A binder for this site on a SET domain-containing protein-lysine N-methyltransferase from Hyphomicrobiales faces a mixed chemical problem. Aromatic and aliphatic side chains lie among acidic and basic ones, spread over helices, loops and a strand. Covering the nonpolar surface is favorable, but any polar group buried along with it gives up water and needs a new partner.

Target sequence: MLLVDTYLDKSRIQGMGVFAKHAISKGALVWRLDERFDRLIEVGVYESMAGPVKNYLDRYCYPRRSDPRFIVFEADDARYMNHAEEPNFGFLSENEAVALRDIAAGEELTCDYNIFFEDGFEFLGDR

The starting design is a 93-residue minibinder: GYDPDKMSDEDVKAVMRFLERAIKRPAFARILLRYAIRVLYASAKKITKSLKRRLIEAAEEVREKLDLDEKEEELVDEYFEIVDSAEEVEDDQ

Co-folded model of the target and the binder:
Amino acid sequence: MLLVDTYLDKSRIQGMGVFAKHAISKGALVWRLDERFDRLIEVGVYESMAGPVKNYLDRYCYPRRSDPRFIVFEADDARYMNHAEEPNFGFLSENEAVALRDIAAGEELTCDYNIFFEDGFEFLGDR
Amino acid sequence: GYDPDKMSDEDVKAVMRFLERAIKRPAFARILLRYAIRVLYASAKKITKSLKRRLIEAAEEVREKLDLDEKEEELVDEYFEIVDSAEEVEDDQ
Repeated sequence: MLLVDTYLDKSRIQGMGVFAKHAISKGALVWRLDERFDRLIEVGVYESMAGPVKNYLDRYCYPRRSDPRFIVFEADDARYMNHAEEPNFGFLSENEAVALRDIAAGEELTCDYNIFFEDGFEFLGDR
Repeated sequence: GYDPDKMSDEDVKAVMRFLERAIKRPAFARILLRYAIRVLYASAKKITKSLKRRLIEAAEEVREKLDLDEKEEELVDEYFEIVDSAEEVEDDQ
């Protein structure tokens, strides 16, 4: 779940995007997986689904990097976050992200989708 | 050096890896194809001739190796539309 105030708006990248409501300082914790709200869905359950609910999951879920038995559904607007090669969100781990730089109010928030690979992605915390 | 409109080798590699995973894990094919498409939307404004060929070949392999349903075929068609619409630039010498 996002730990900073955001809003949704039309993205210059694609579709809807997530935007900073207020300035965010470099190094601030900006996202954390929150087991109270975010869902880990078993792949067998996902495969058995059909119709609009499955179409919605297809759009917003991603595989659990550490455990391929699950997909992740983020309960809040974080699921709309677009990819950028030079993002402003950086991952400390599979479960936490920080601001990589100072982020202005009204700036689109972006992350690196390469986190879904089991190899080739280096978390900030593992350096 | 850095051109934010030119698709990087790292983003090509990311797309390729999403497609490879879709082949190995068909249960995730819709999810993985959608994420490949999202990377393309973010990055695929200018593509070198050789990288464009690689991106096309990778998606052709998905279509060849998987028995895609109608929705998965639509995603592959969207993928090709994005790649085909990108400005083609010369490879570096």

The binder meets the target mainly through helix 1, helix 2 and the loop between them. All structures and binding effects described here are predictions, however plausible, and none is measured. Each step mutates the baseline, the best binder design up to that point.

## Step 1: Positions 17 and 39

R17->V + V39->H scores below the starting design. In helix 1, R17 lies against target F117 and pairs with target D119, while V39 in helix 2 touches target H83 and Y113. Valine cannot make that salt bridge, and histidine adds bulk and polarity. Either could matter, but the variant cannot be placed reliably on the target.

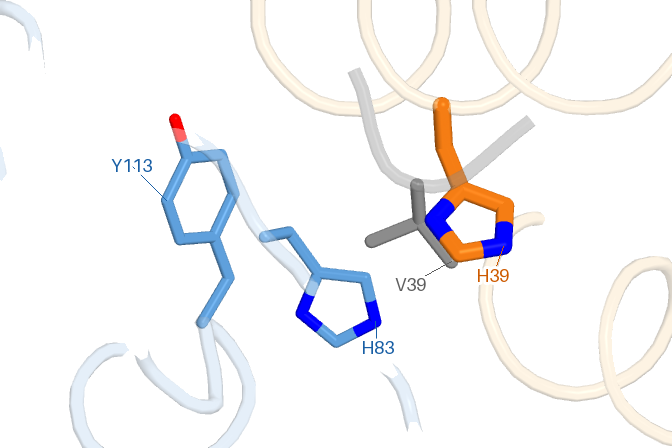
V39->H beside target H83 and Y113, with the old side chain gray, the new one orange and target residues blue. In every panel, a dashed line is a polar contact in that particular model; a bond that most other predictions lack is treated as absent in the text.

## Step 2: Position 35

Predicted affinity falls with Y35->Q. This helix 2 tyrosine sits among target C61, Y62, Y113 and F116 and hydrogen-bonds to the target backbone at Y60 and C61. The new complex is too uncertain to interpret, but polar glutamine probably suits this largely aromatic pocket poorly.

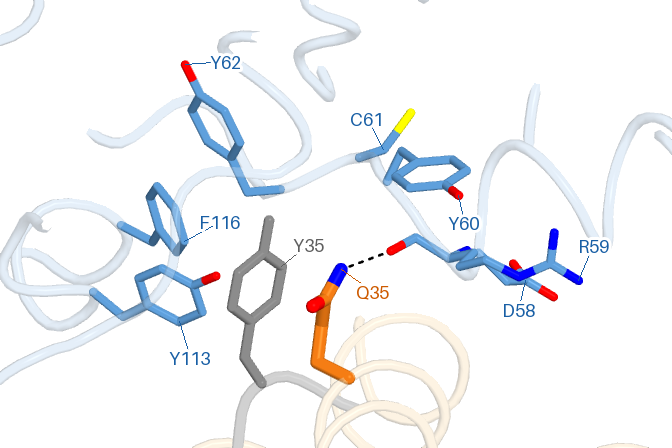
Y35->Q with target C61, Y62, Y113 and F116.

## Step 3: Positions 31 and 42

I31->V + A42->S, both in helix 2, is predicted to be harmful. I31 nestles among target Y46, D58, C61 and I71, and A42 rests on target H83. Valine removes a carbon and serine adds a hydroxyl, so both might weaken nonpolar contact, though no dependable structure shows how.

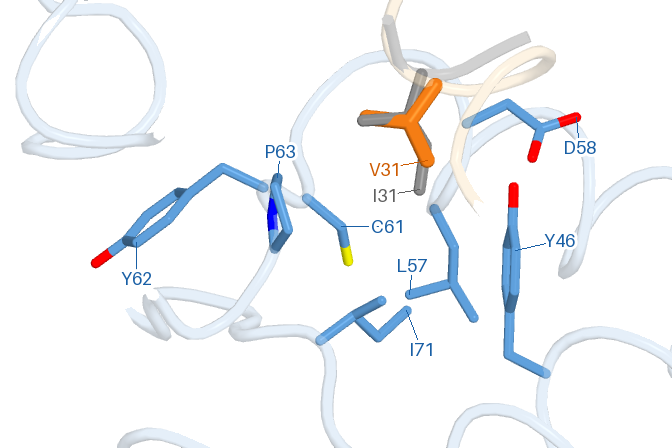
I31->V with target Y46, D58, C61 and I71.

## Step 4: Positions 18 and 35

With F18->L + Y35->Q, the design is less likely to bind, by the model. F18 in helix 1 ordinarily meets the rings of target F116 and F117, but the variant's contacts are unresolved. Since Y35->Q is unfavorable alone, this says little about leucine at position 18.

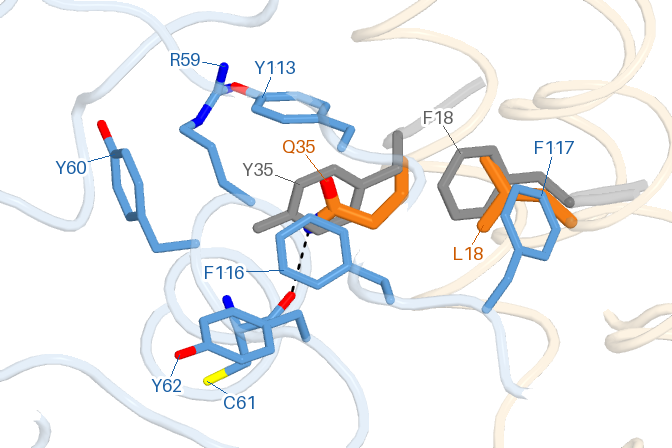
F18->L + Y35->Q with target Y62, Y113, F116 and F117.

## Step 5: Position 18

F18->S alone scores below the baseline. The binder's placement is again uncertain. A small, polar serine presumably cannot replace the broad hydrophobic face that phenylalanine presents to target F116 and F117.

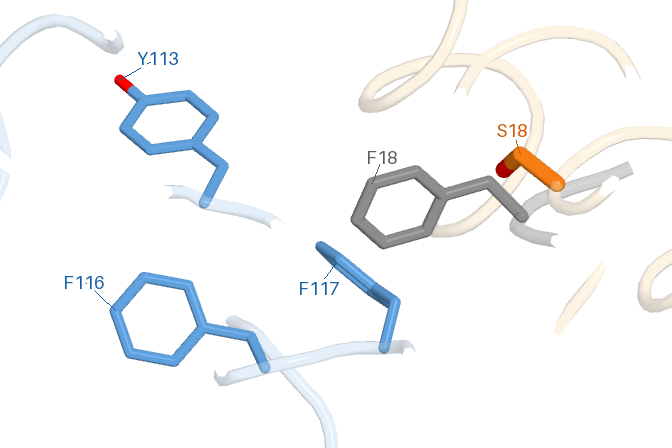
F18->S with target Y113, F116 and F117.

## Step 6: Position 11

Predicted affinity rises with D11->N, which enters the baseline. The helix 1 aspartate hydrogen-bonds to target H83 but holds a negative charge near target E85. Asparagine has nearly the same shape and keeps the bond without the charge, so relief of repulsion is the likely benefit. Elsewhere, binder F28 gains contact with target P63, and binder R30 approaches the similarly charged target K54.

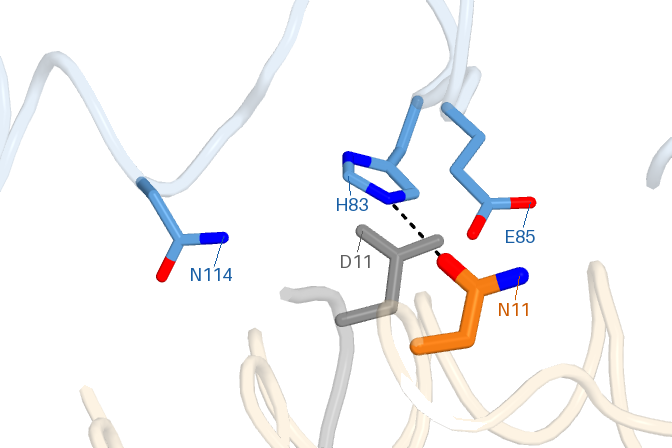
D11->N with target H83, E85 and N114.

## Step 7: Positions 34 and 38

R34->Q + R38->S is predicted to be harmful. Along helix 2, R34 lies against target D58 and R59, while R38 hydrogen-bonds to target Y113 and the target backbone at R59 and M81. Glutamine should ease repulsion from target R59, but serine is probably too short to sustain R38's network. With no trustworthy geometry, the two effects remain unseparated.

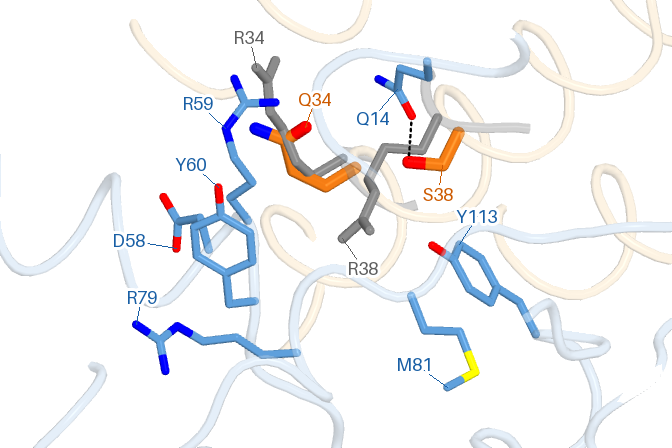
R34->Q + R38->S with target D58, R59, M81 and Y113.

## Step 8: Positions 10 and 32

E10->K + L32->Y scores above the baseline, and both mutations are kept. In helix 1, lysine retains glutamate's contact with target E85, adds a hydrogen bond to its backbone and forms a salt bridge with target D112. In helix 2, leucine's contact with target F117 gives way to tyrosine's with target P63. A positive charge seems suited to acidic neighbors, but either mutation could supply the gain.

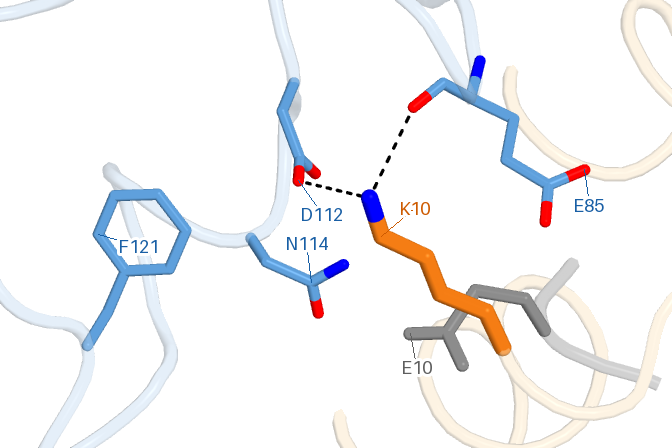
E10->K with target E85, D112 and N114.

## Step 9: Position 35

Y35->W makes binding less likely, by the model. Tryptophan still touches target Y62, Y113 and F116 and bonds to the backbone of target C61, but loses the bond to target Y60. Hydrophobic character alone seems insufficient here, perhaps because the double ring is too bulky to fit well.

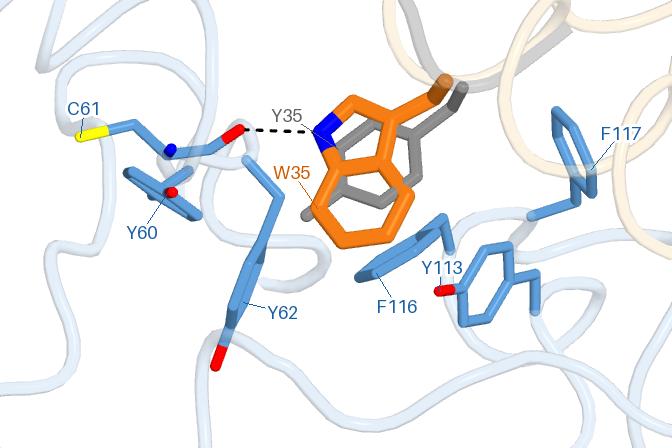
Y35->W with target Y60, C61, Y62, Y113 and F116.

## Step 10: Positions 14 and 28

A14->I + F28->L is predicted to be helpful and becomes the baseline. Alanine in helix 1 only grazes target N114, whereas isoleucine settles against both target N114 and F117. In the loop, leucine keeps phenylalanine's target partners V43, Y46, P63 and I71. Binder R17 also gains a hydrogen bond to target N114. Better filling at position 14 is a plausible explanation, although it is not tested alone.

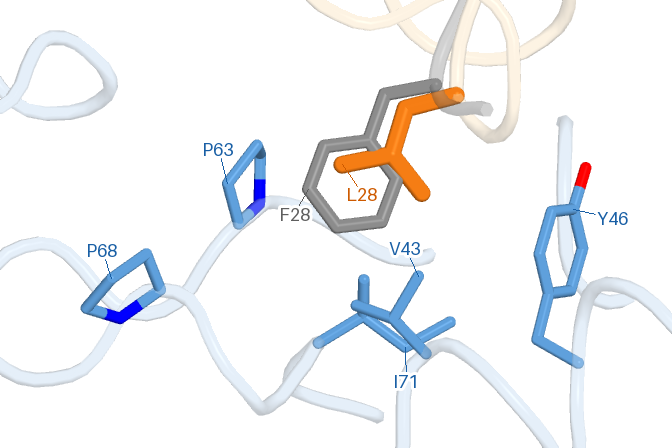
F28->L with target V43, Y46, P63 and I71.

## Step 11: Positions 14 and 71

With I14->K + K71->S, predicted affinity falls. K14 gains a salt bridge with target D112 but gives up target F117. In helix 4, binder K71 only brushes target N55, and serine makes no lasting contact. The larger contact change is at position 14, suggesting, without isolating it, that an ion pair does not repay the lost hydrophobic contact.

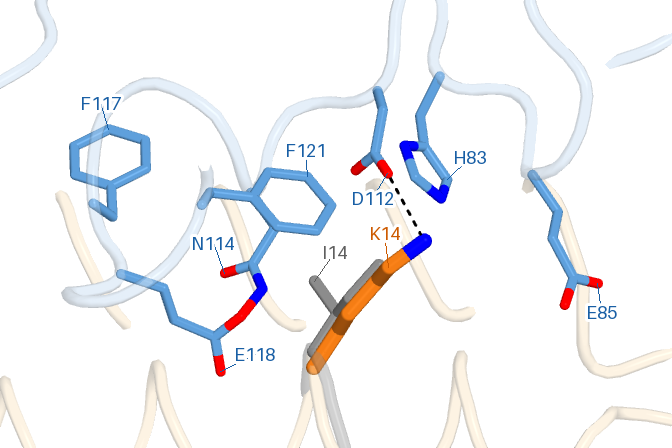
I14->K with target D112, N114 and F117.

## Step 12: Positions 21 and 27

R21->N + A27->L scores level with the baseline and is not kept. In helix 1, asparagine loses arginine's salt bridges with target E118 and D119 and scarcely reaches target F117. In the loop, leucine adds target V43 to alanine's contact with target E47. Loss and gain may cancel, or both may be minor.

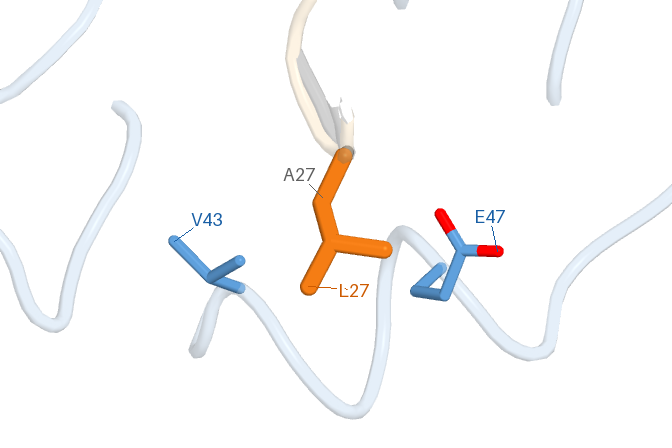
A27->L with target V43 and E47.

## Step 13: Positions 21 and 35

The R21->H + Y35->L variant is more likely to bind, by the model, and replaces the baseline. Histidine stays on target F117, trading the salt bridges for a hydrogen bond to target E118. Leucine keeps target Y113 and F116 but loses tyrosine's other contacts, so those backbone hydrogen bonds appear dispensable.

These local losses do not explain the improvement. Small adjustments along helix 2 may contribute, since binder R38 gains a bond to the backbone of target Y80 and binder A42 regains the contact with target H83 that it lost in step 10. Neither mutation can be credited alone.

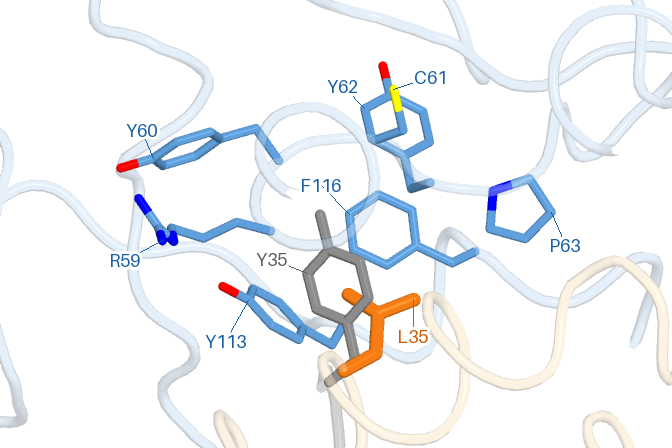
Y35->L with target C61, Y62, Y113 and F116.

## Step 14: Positions 32 and 34

Y32->V + R34->H is predicted to be harmless, and the baseline stands. Valine still touches target P63, and histidine still lies against target D58 and R59. Both helix 2 positions seem tolerant, even though binder H21 shifts from target F117 and E118 to target P63.

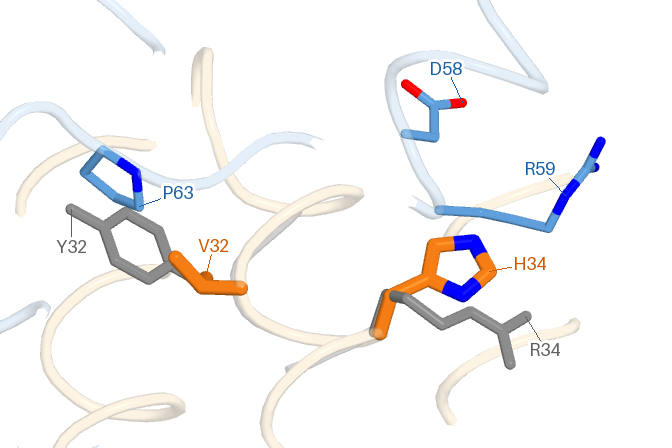
Y32->V + R34->H with target D58, R59 and P63.

## Step 15: Positions 21 and 30

Predicted affinity holds about steady with H21->Y + R30->K, which is not carried forward. Tyrosine preserves histidine's contact with target F117 and bond to target E118. In helix 2, lysine stays against target D58 but loses arginine's salt bridge to it and hydrogen bond to target N55. Binder K71 now bonds to that asparagine, which may compensate.

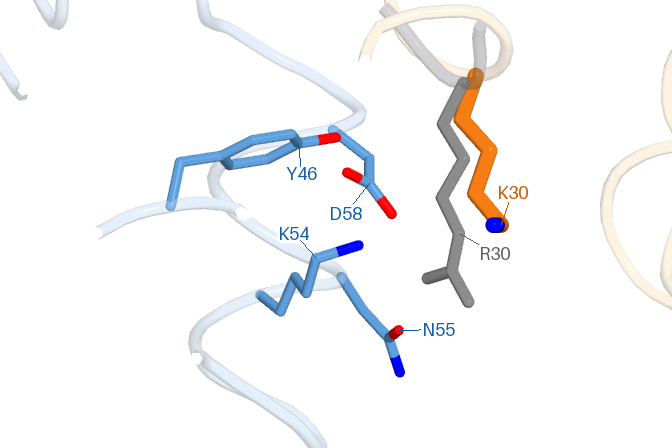
R30->K with target K54, N55 and D58.

## Step 16: Positions 18 and 25

F18->P + R25->D scores below the baseline. Proline keeps target F117 but loses target Y113 and F116, and its lack of a backbone NH may disturb helix 1. In the loop, R25 rests on target P68 and bonds to its backbone, while aspartate finds no stable partner. Both losses could contribute.

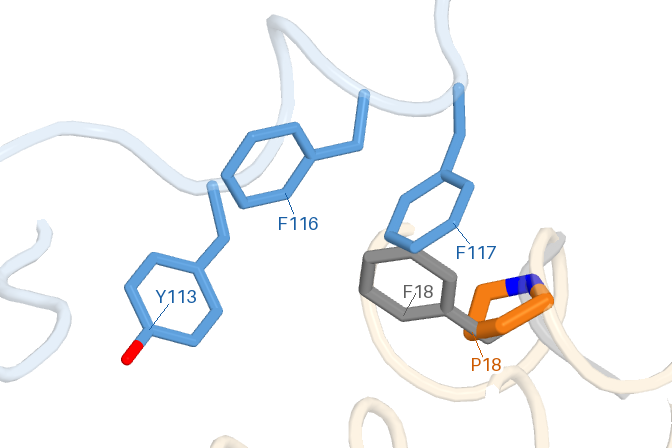
F18->P with target Y113, F116 and F117.

## Step 17: Positions 10 and 27

K10->E + A27->K leaves the design about as likely to bind, by the model, so the baseline stays. Position 10 exchanges its salt bridge with target D112 for a hydrogen bond to target N114, while K27 forms a salt bridge with target E47. One ion pair may replace the other, or the charge at position 10 may matter little.

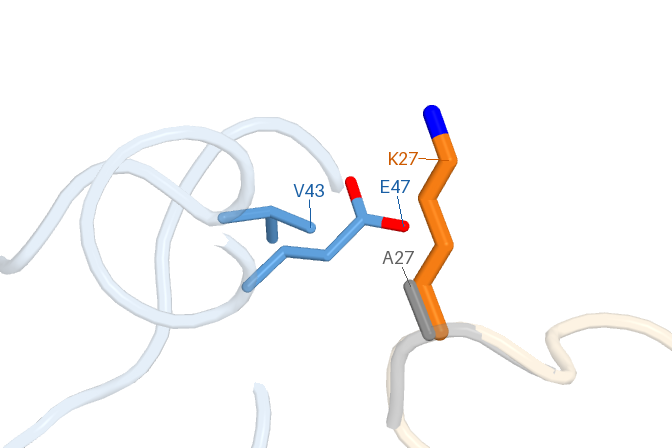
A27->K with target V43 and E47.

## Step 18: Positions 17 and 18

R17->N + F18->E is predicted to be harmful. Both new residues touch target F117, but N17 lacks the salt bridge with target D119, and E18 loses target Y113 and F116. A carboxylate is costly to bury among aromatic rings, which fits the result for serine at position 18, though R17->N may share the blame.

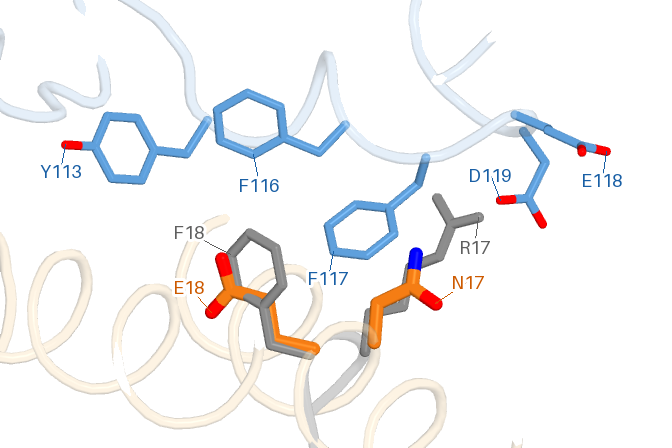
R17->N + F18->E with target Y113, F116, F117 and D119.

## Step 19: Positions 21 and 30

H21->K + R30->K scores about even with the baseline and is not adopted. K21 keeps target F117 and turns the hydrogen bond to target E118 into a salt bridge. K30 again loses arginine's polar bonds and sits near the positive target K54. Binder R38 trades its bonds to target Y80, M81 and Y113 for one to the backbone of target R59, suggesting that its exact partners can vary.

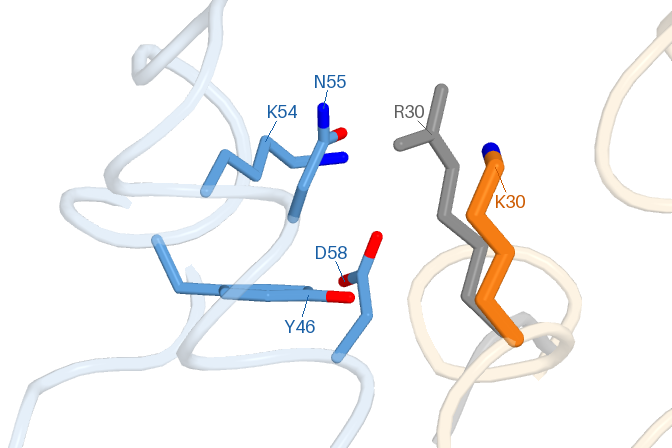
R30->K with target Y46, K54, N55 and D58.

## The resulting design

The best design is the baseline from step 13, carrying E10->K + D11->N + A14->I + R21->H + F28->L + L32->Y + Y35->L. It scores far above the start, and its interface is predicted with confidence.

Final sequence: GYDPDKMSDKNVKIVMRFLEHAIKRPALARIYLRLAIRVLYASAKKITKSLKRRLIEAAEEVREKLDLDEKEEELVDEYFEIVDSAEEVEDDQ

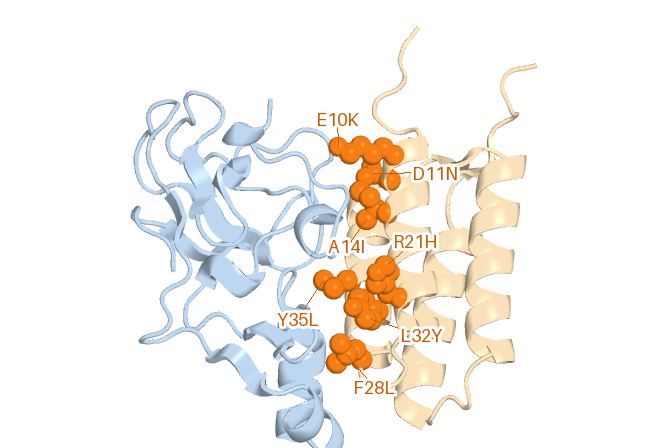
The whole final complex, with the target pale blue, the binder pale orange and side chains that differ from the start as orange spheres.

## What this target wants

The predictions favor hydrophobic cover for target Y113, F116 and F117, supplied by phenylalanine at binder position 18, leucine at 35 and isoleucine at 14. Binder L28 and I31 cover a second patch around target Y46 and I71, while binder V39 and A42 offer small nonpolar side chains to target H83.

Around these patches, they favor a neutral hydrogen-bonding residue at binder position 11. Arginines at 17, 25 and 38 reach target carboxylate or backbone groups and seem worth keeping, although, as for most positions, the evidence comes from paired mutations. Positions 10, 21, 27, 30, 32 and 34 appear more permissive.

The predictions argue most directly against an acid at binder position 11, serine at 18, and either polar glutamine or bulky tryptophan at 35. Paired mutations also caution against charge at 14 or 18 and proline at 18, where the target appears to prefer a well-fitted nonpolar side chain on an intact helix.